Scientist: The target is a YbjN domain-containing protein from a Planctomycetota bacterium: MKFREIVDSIAAACNWQVTEEENGSICIEVPTGDDRTQMVLITDDVDIAEQPIVRYWSVIGPSEGIEFRRCLEENCKLAYGAFALKEEQLVLMDTQLVQDADPMEVGASIGNLAAYADRYERDLFEVDKY

The starting binder is a nanobody, numbered sequentially along its chain: QVKLEESGGGLVQAGGSLRLSCAASGSLDDIHSIGWFRQAPGKEREFVADITRLLGVKYYADSVKGRFTIYRDNYKNTVYLQMNSLKPEDTAVYYCNAYDRDADLHYWGQGTQVTVSS

Structure prediction before any mutation:
């Protein structure tokens, strides 16, 4: 099964909205509760042996003011993905070989990155409890 | 299930400094942020500052920005409030607060008195 067919199958099963960017990247809108959604971007790349891979990205928010040591410590706890910096944005990123992709692993990567990124993004928002 | 113990309050002259400490213990996994509120006599309790548990993002009330700094010790589960350039208007009982966002629950310490004399 081609990687794109796996993504479309998972998105249909989970009722996730899928769009394709002009550059061929796949954008997935994942519901994360309370009418919130989190975007997961999937981009193509190659590994050091030039085998096709995909990268999953989910933006948390601007990196200014964040204790990056905390992000590194959190990386040891995450079951899926890791914190990274991308163009001044704090993101979660995960990587997968295309030839080894299966629906459960793809779904877990998309779903967990979205859930984790949403939780960390909520950490950035000022809570109107004050 | 969450216990908060404040320390570091006292009497200080205007322009002086104090550092408050809040030692947190118990079940902290569900806590979104730990911070400080204060209550002057005859007034309602008001927010001062907090720091989020996961990413360490800091928030301050407008009245204390630039004068107060919140930070924490990674190893002791202790949150500090460094208060500089203190004014008589900062006189209050300062309460440590831990906030469980999903349950909308506040946990409070016993409070520590800060008195700023003219």

Which site are we looking at?

Colleague: The target's helical residues around Arg70 to Glu74 and Tyr120 to Phe125, the loops at Glu64 to Glu67 and Val127 to Tyr130, and strand residues Phe83 and Leu90. All structures and binding effects here are predictions, not measurements.

Scientist: Would threonine in place of the binder's Ser33 in CDR1, with aspartate in place of Arg101 in CDR3, improve on the start?

Colleague: Yes, a predicted improvement, making this the current lead. The start has no reliable docking position. Now Thr33 rests against the target's Lys129, and Asp101 forms a salt bridge with its Arg122. Removing a positive charge there may help, but the two mutations can't be separated.

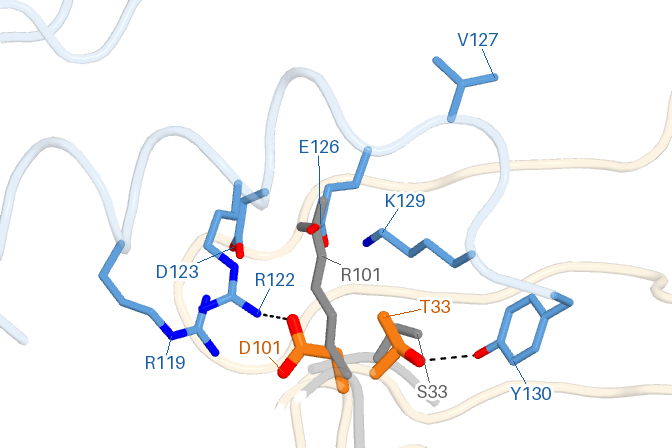
Thr33 and Asp101 near the target's Arg122 and Lys129, with old side chains gray, new ones orange and target residues blue. Dashes in these pictures mark polar contacts in a single prediction; the description keeps to bonds found in a majority of the models.

Scientist: What is the net effect of aspartate in place of His32 in CDR1 and tyrosine in place of Arg53 in CDR2?

Colleague: A large predicted loss, so the lead stays. His32 lies against the target's Arg122 and Asp123, while Arg53 only grazes its Arg70. The variant has no dependable placement. An acid beside Asp123 could be repelled, though the tyrosine may also be responsible.

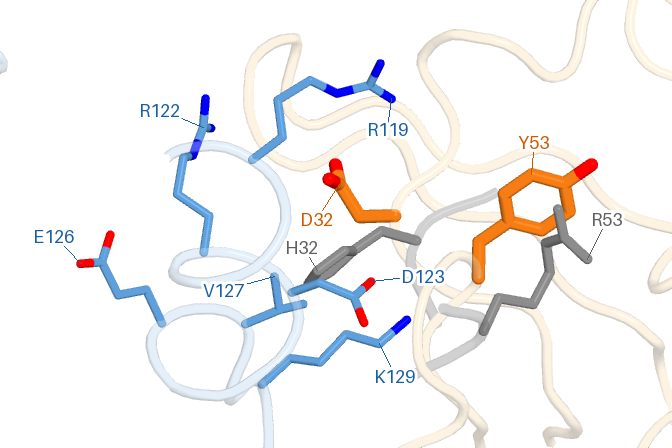
Asp32 and Tyr53, with the target's Arg122 and Asp123.

Scientist: Is it true that phenylalanine in place of Arg53 and tryptophan in place of Val57, both in CDR2, would leave binding unaffected?

Colleague: No, predicted binding drops sharply. In the lead, Val57 sits against the target's Asp123, whereas the variant finds no convincing fit. Either ring might crowd the interface.

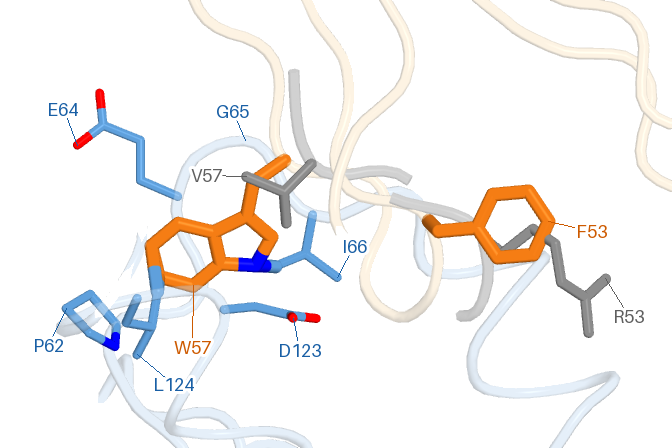
Phe53 and Trp57, with the target's Gly65, Ile66, Asp123 and Leu124.

Scientist: True or false: leucine in place of Asn97, at the base of CDR3, would cost some binding.

Colleague: True, binding is predicted to fall, and the docking becomes uncertain. Asn97 has no consistent contact with the target, so contacts don't explain it. Perhaps it supports the loop's shape.

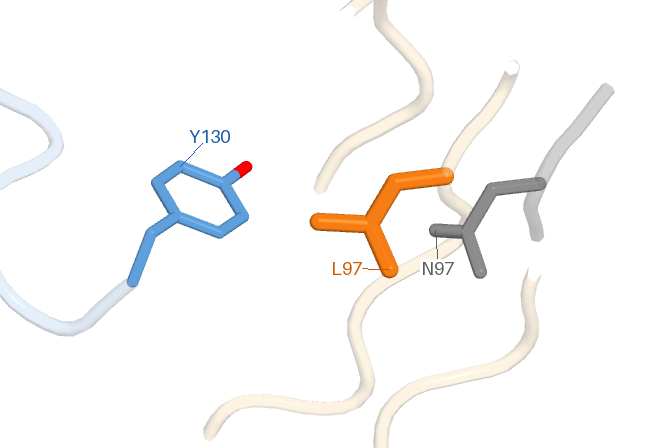
Leucine in place of Asn97, with the target's Tyr130.

Scientist: What's the outcome of glycine in place of Arg53?

Colleague: A predicted improvement, and it becomes the current lead. Position 53 goes from grazing the target's Arg70 to brushing Asp123 and Leu124. The binder's His32 leaves Arg122, meets Val127, and hydrogen bonds to Asp123's side chain and backbone, while Thr52 lets go of Asp123. Shedding a long side chain plausibly lets the loops reseat.

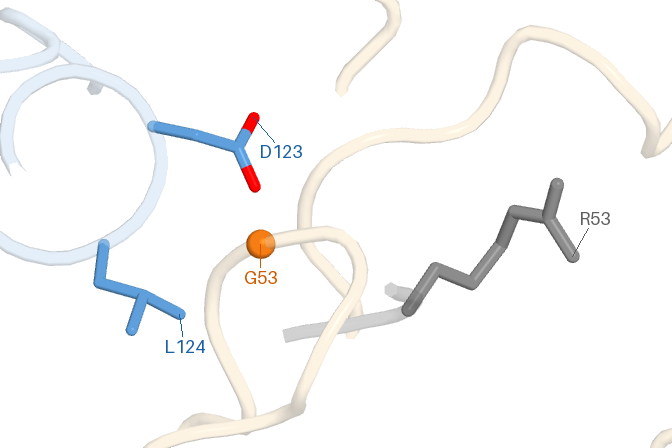
Glycine in place of Arg53 by the target's Asp123 and Leu124, with the old binder laid onto the new pose.

Scientist: Would arginine in place of Ile51 in CDR2, with histidine in place of Gly53, improve the current lead?

Colleague: No, a predicted setback. Ile51 only skims the target's Glu67; Arg51 forms a salt bridge with it but approaches the positive Arg70. His53 makes a backbone hydrogen bond to Arg70, and Thr52 regains Asp123. However, the binder loses His32's hydrogen bonds to Asp123 and Asp50's to Tyr130, which may outweigh the additions.

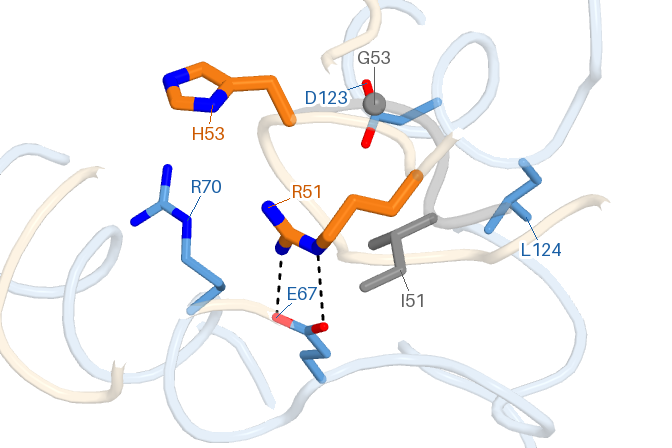
Arg51 and His53, with the target's Glu67, Arg70, Asp123 and Leu124.

Scientist: What is the net effect of lysine in place of Leu54 in CDR2?

Colleague: A predicted gain, which carries forward. Leu54's backbone hydrogen bonds to the target's Arg70 and Asp123. Lys54 keeps the Asp123 bond and adds a salt bridge with Glu74, while Ile51 settles against Glu67. A flexible, positive side chain seems to suit these acidic surroundings.

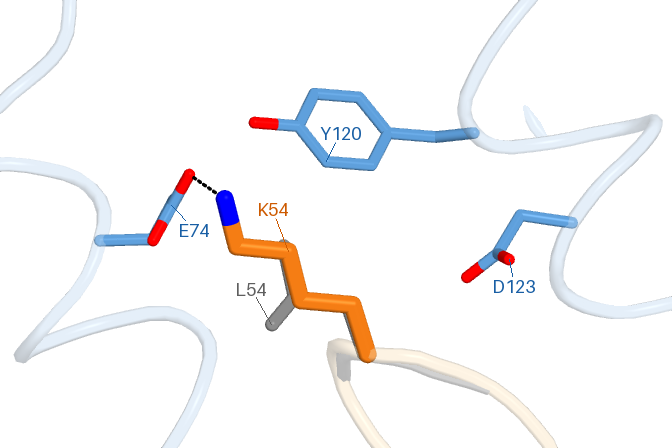
Lysine in place of Leu54, with the target's Glu74, Tyr120 and Asp123.

Scientist: Would aspartate in place of His106 in CDR3 leave binding unaffected?

Colleague: No, predicted binding drops steeply. His106 hydrogen bonds to the backbone of the target's Lys129 and lies against Tyr130. Aspartate holds neither, despite the lysine's opposite charge. The binder's Thr33 also loses Lys129, and Asp50 loses Tyr130. The histidine's ring and hydrogen bond probably help secure this whole target loop.

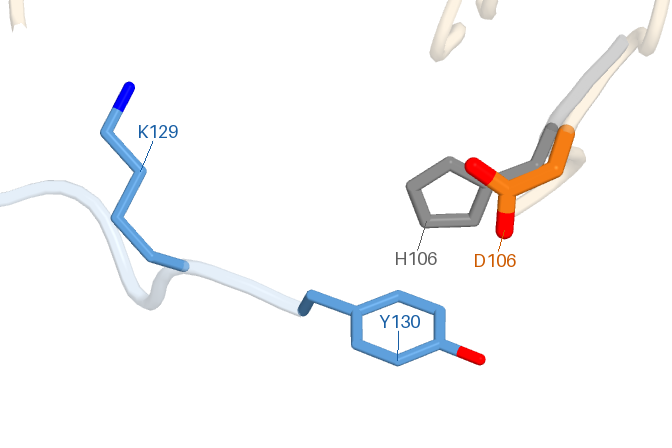
Aspartate in place of His106, with the target's Lys129 and Tyr130.

Scientist: True or false: valine in place of Ile51 would cost binding.

Colleague: False; predicted binding is retained, and the lead keeps isoleucine. The shorter valine scarcely reaches the target's Glu67. Lys54's salt bridge with Glu74 disappears too, suggesting that neither contact is essential.

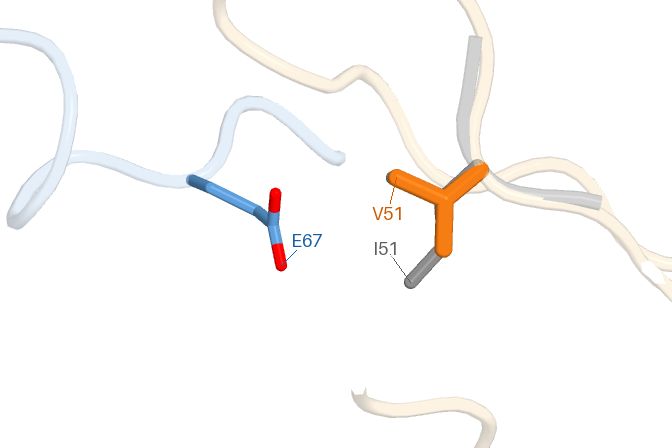
Valine in place of Ile51, with the target's Glu67.

Scientist: What comes of leucine in place of Asp50 in CDR2, with tyrosine in place of Gly53?

Colleague: A large predicted reduction, with no trustworthy placement. Asp50 pairs with the target's Lys129 and both touches and hydrogen bonds to Tyr130. Leucine can't make those polar interactions, and tyrosine adds bulk where glycine helped. Either could be the cause.

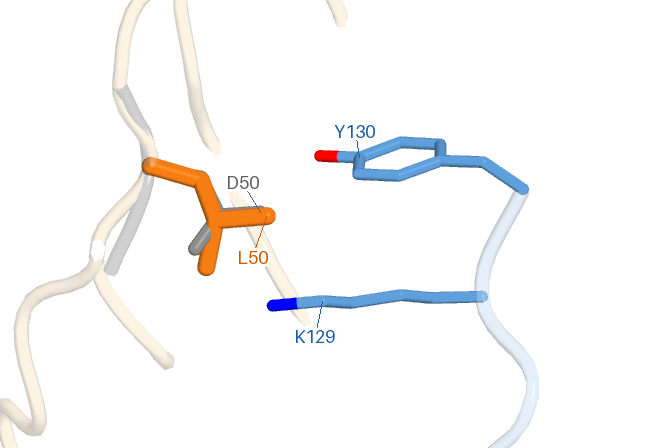
Leucine in place of Asp50 by the target's Lys129 and Tyr130, with the variant laid onto the earlier design's pose.

Scientist: Would isoleucine in place of Leu55 and arginine in place of Lys58, both in CDR2, improve the current lead?

Colleague: Yes, a predicted improvement, and both carry forward. Ile55 keeps leucine's contacts with the target's Glu74, Phe83 and Leu124, but gives up Cys71 and Tyr120. Arg58 keeps the backbone hydrogen bond to Gly65 while losing the packing there. Isoleucine's shape may suit this largely hydrophobic patch, but the contacts don't explain the gain or say which mutation supplies it.

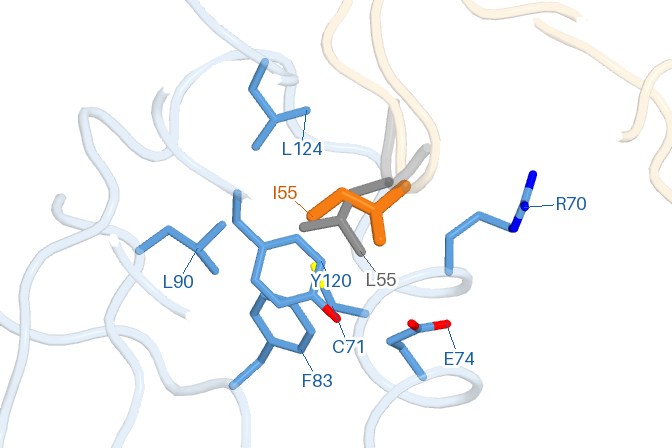
Isoleucine in place of Leu55, with the target's Cys71, Glu74, Phe83, Tyr120 and Leu124.

Scientist: What is the net effect of isoleucine in place of Leu28 in CDR1 and valine in place of Leu105 in CDR3?

Colleague: No net effect is predicted, so neither is kept. Both are conservative swaps, with no lasting target contact before or after.

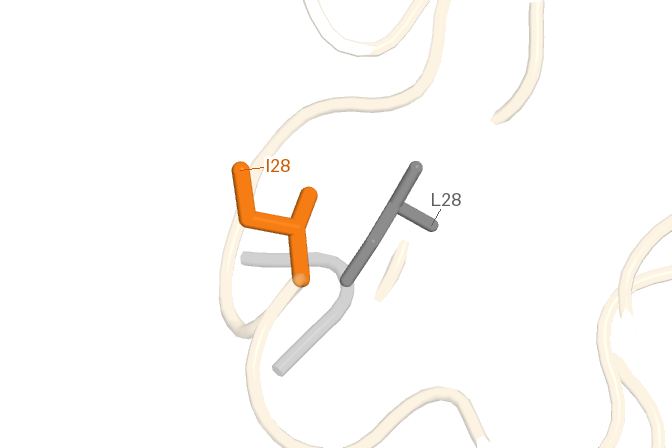
Isoleucine in place of Leu28, with no target residue close enough to draw.

Scientist: Is it true that histidine in place of Arg58 would leave binding unaffected?

Colleague: Yes, essentially unaffected in the prediction, so arginine stays. Histidine retains the backbone bond to the target's Gly65, nestles against Gly65 and Glu67, and hydrogen bonds to Glu67. Those extras bring no clear benefit, so the shared backbone bond may matter more.

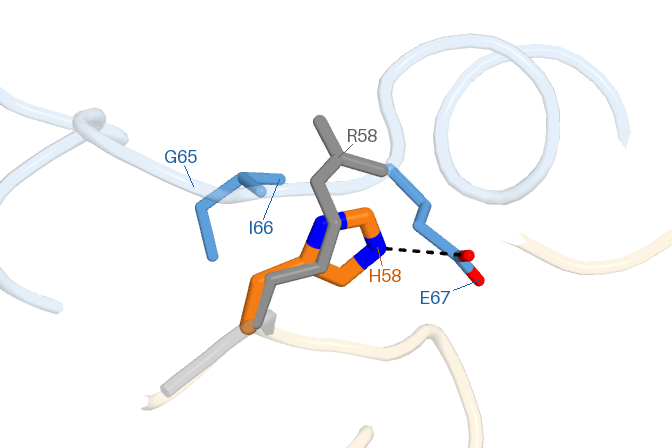
Histidine in place of Arg58, with the target's Gly65, Ile66 and Glu67.

Scientist: True or false: valine in place of Leu105, on its own, would cost binding.

Colleague: False; predicted binding holds, and the lead is unchanged. Neither residue engages the target consistently.

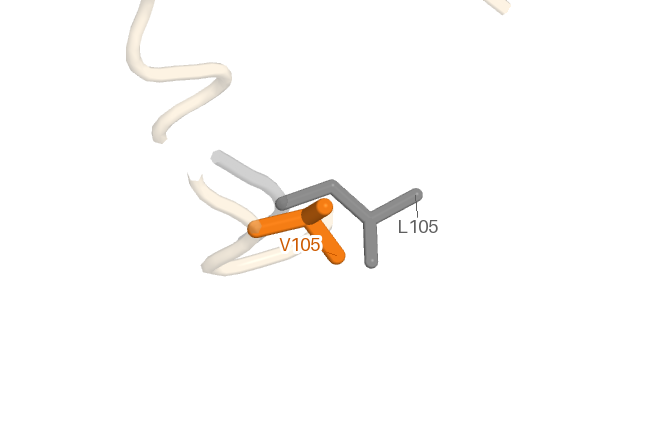
Valine in place of Leu105, with no target residue close enough to draw.

Scientist: What's the outcome of leucine in place of Ile51 and tyrosine in place of Gly56 in CDR2?

Colleague: A large predicted reduction. Position 51 loses the target's Glu67. Tyr56 keeps glycine's backbone bond to Glu67 and leans on Arg70, but the binder's framework Arg72 loses its salt bridge and packing with Glu67. Since weakening that contact with valine at 51 is tolerated, I suspect the ring, though this step doesn't isolate it.

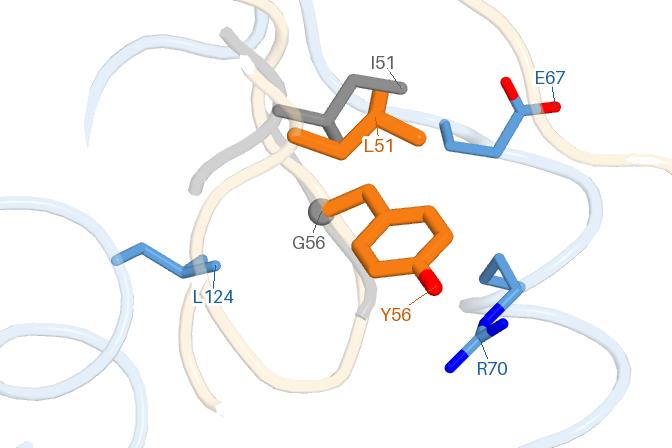
Leu51 and Tyr56, with the target's Glu67, Arg70 and Leu124.

Scientist: Would glutamate in place of Asp30 in CDR1 improve the current lead?

Colleague: No, it's predicted to be a lateral change. The charge is the same, and neither acid holds on to the target. Arg58 moves against the target's Gly65, to no evident benefit.

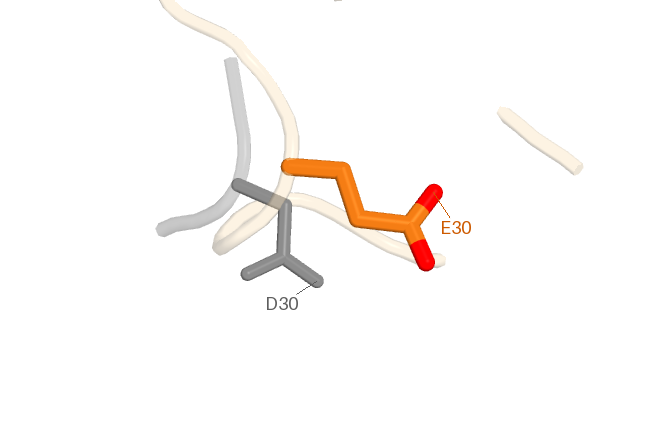
Glutamate in place of Asp30, with no target residue close enough to draw.

Scientist: Which design is best overall?

Colleague: The one carrying Thr33, Gly53, Lys54, Ile55, Arg58 and Asp101. It has a confidently modelled interface and is predicted to bind far better than the start: QVKLEESGGGLVQAGGSLRLSCAASGSLDDIHTIGWFRQAPGKEREFVADITGKIGVRYYADSVKGRFTIYRDNYKNTVYLQMNSLKPEDTAVYYCNAYDDDADLHYWGQGTQVTVSS

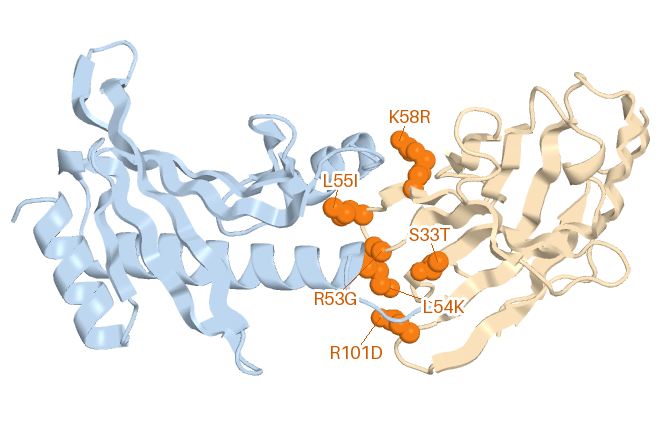
The final complex, with the target pale blue, the binder pale orange and side chains that differ from the start as orange spheres.

Scientist: So what does this target want from a binder?

Colleague: The predictions favor a mixed polar and aromatic grip on its Lys129 and Tyr130. The binder supplies an acid at 50 and histidine at 106, with Thr33, Thr52 and Tyr99 meeting the lysine and framework Phe37 and Phe47 meeting the tyrosine. His32 hydrogen bonds to the target's Asp123.

In CDR2 they favor glycine at 53, lysine at 54, and branched hydrophobic residues at 55 and 57 against the target's Leu124. The backbone at 56 and 58 pairs with the target's Glu67 and Gly65, and framework Arg72 offers Glu67 a positive partner. Positions 28, 30 and 105 tolerate conservative swaps.

They disfavor aspartate at 106 and leucine at 97. Rings at 53, 56 or 57, aspartate at 32 and leucine at 50 also look risky, though each appears only alongside another mutation. Finally, salt bridges alone are a poor guide: those of Lys54 and Asp101 are absent from the final model, where Asp101 sits near the like-charged Asp123.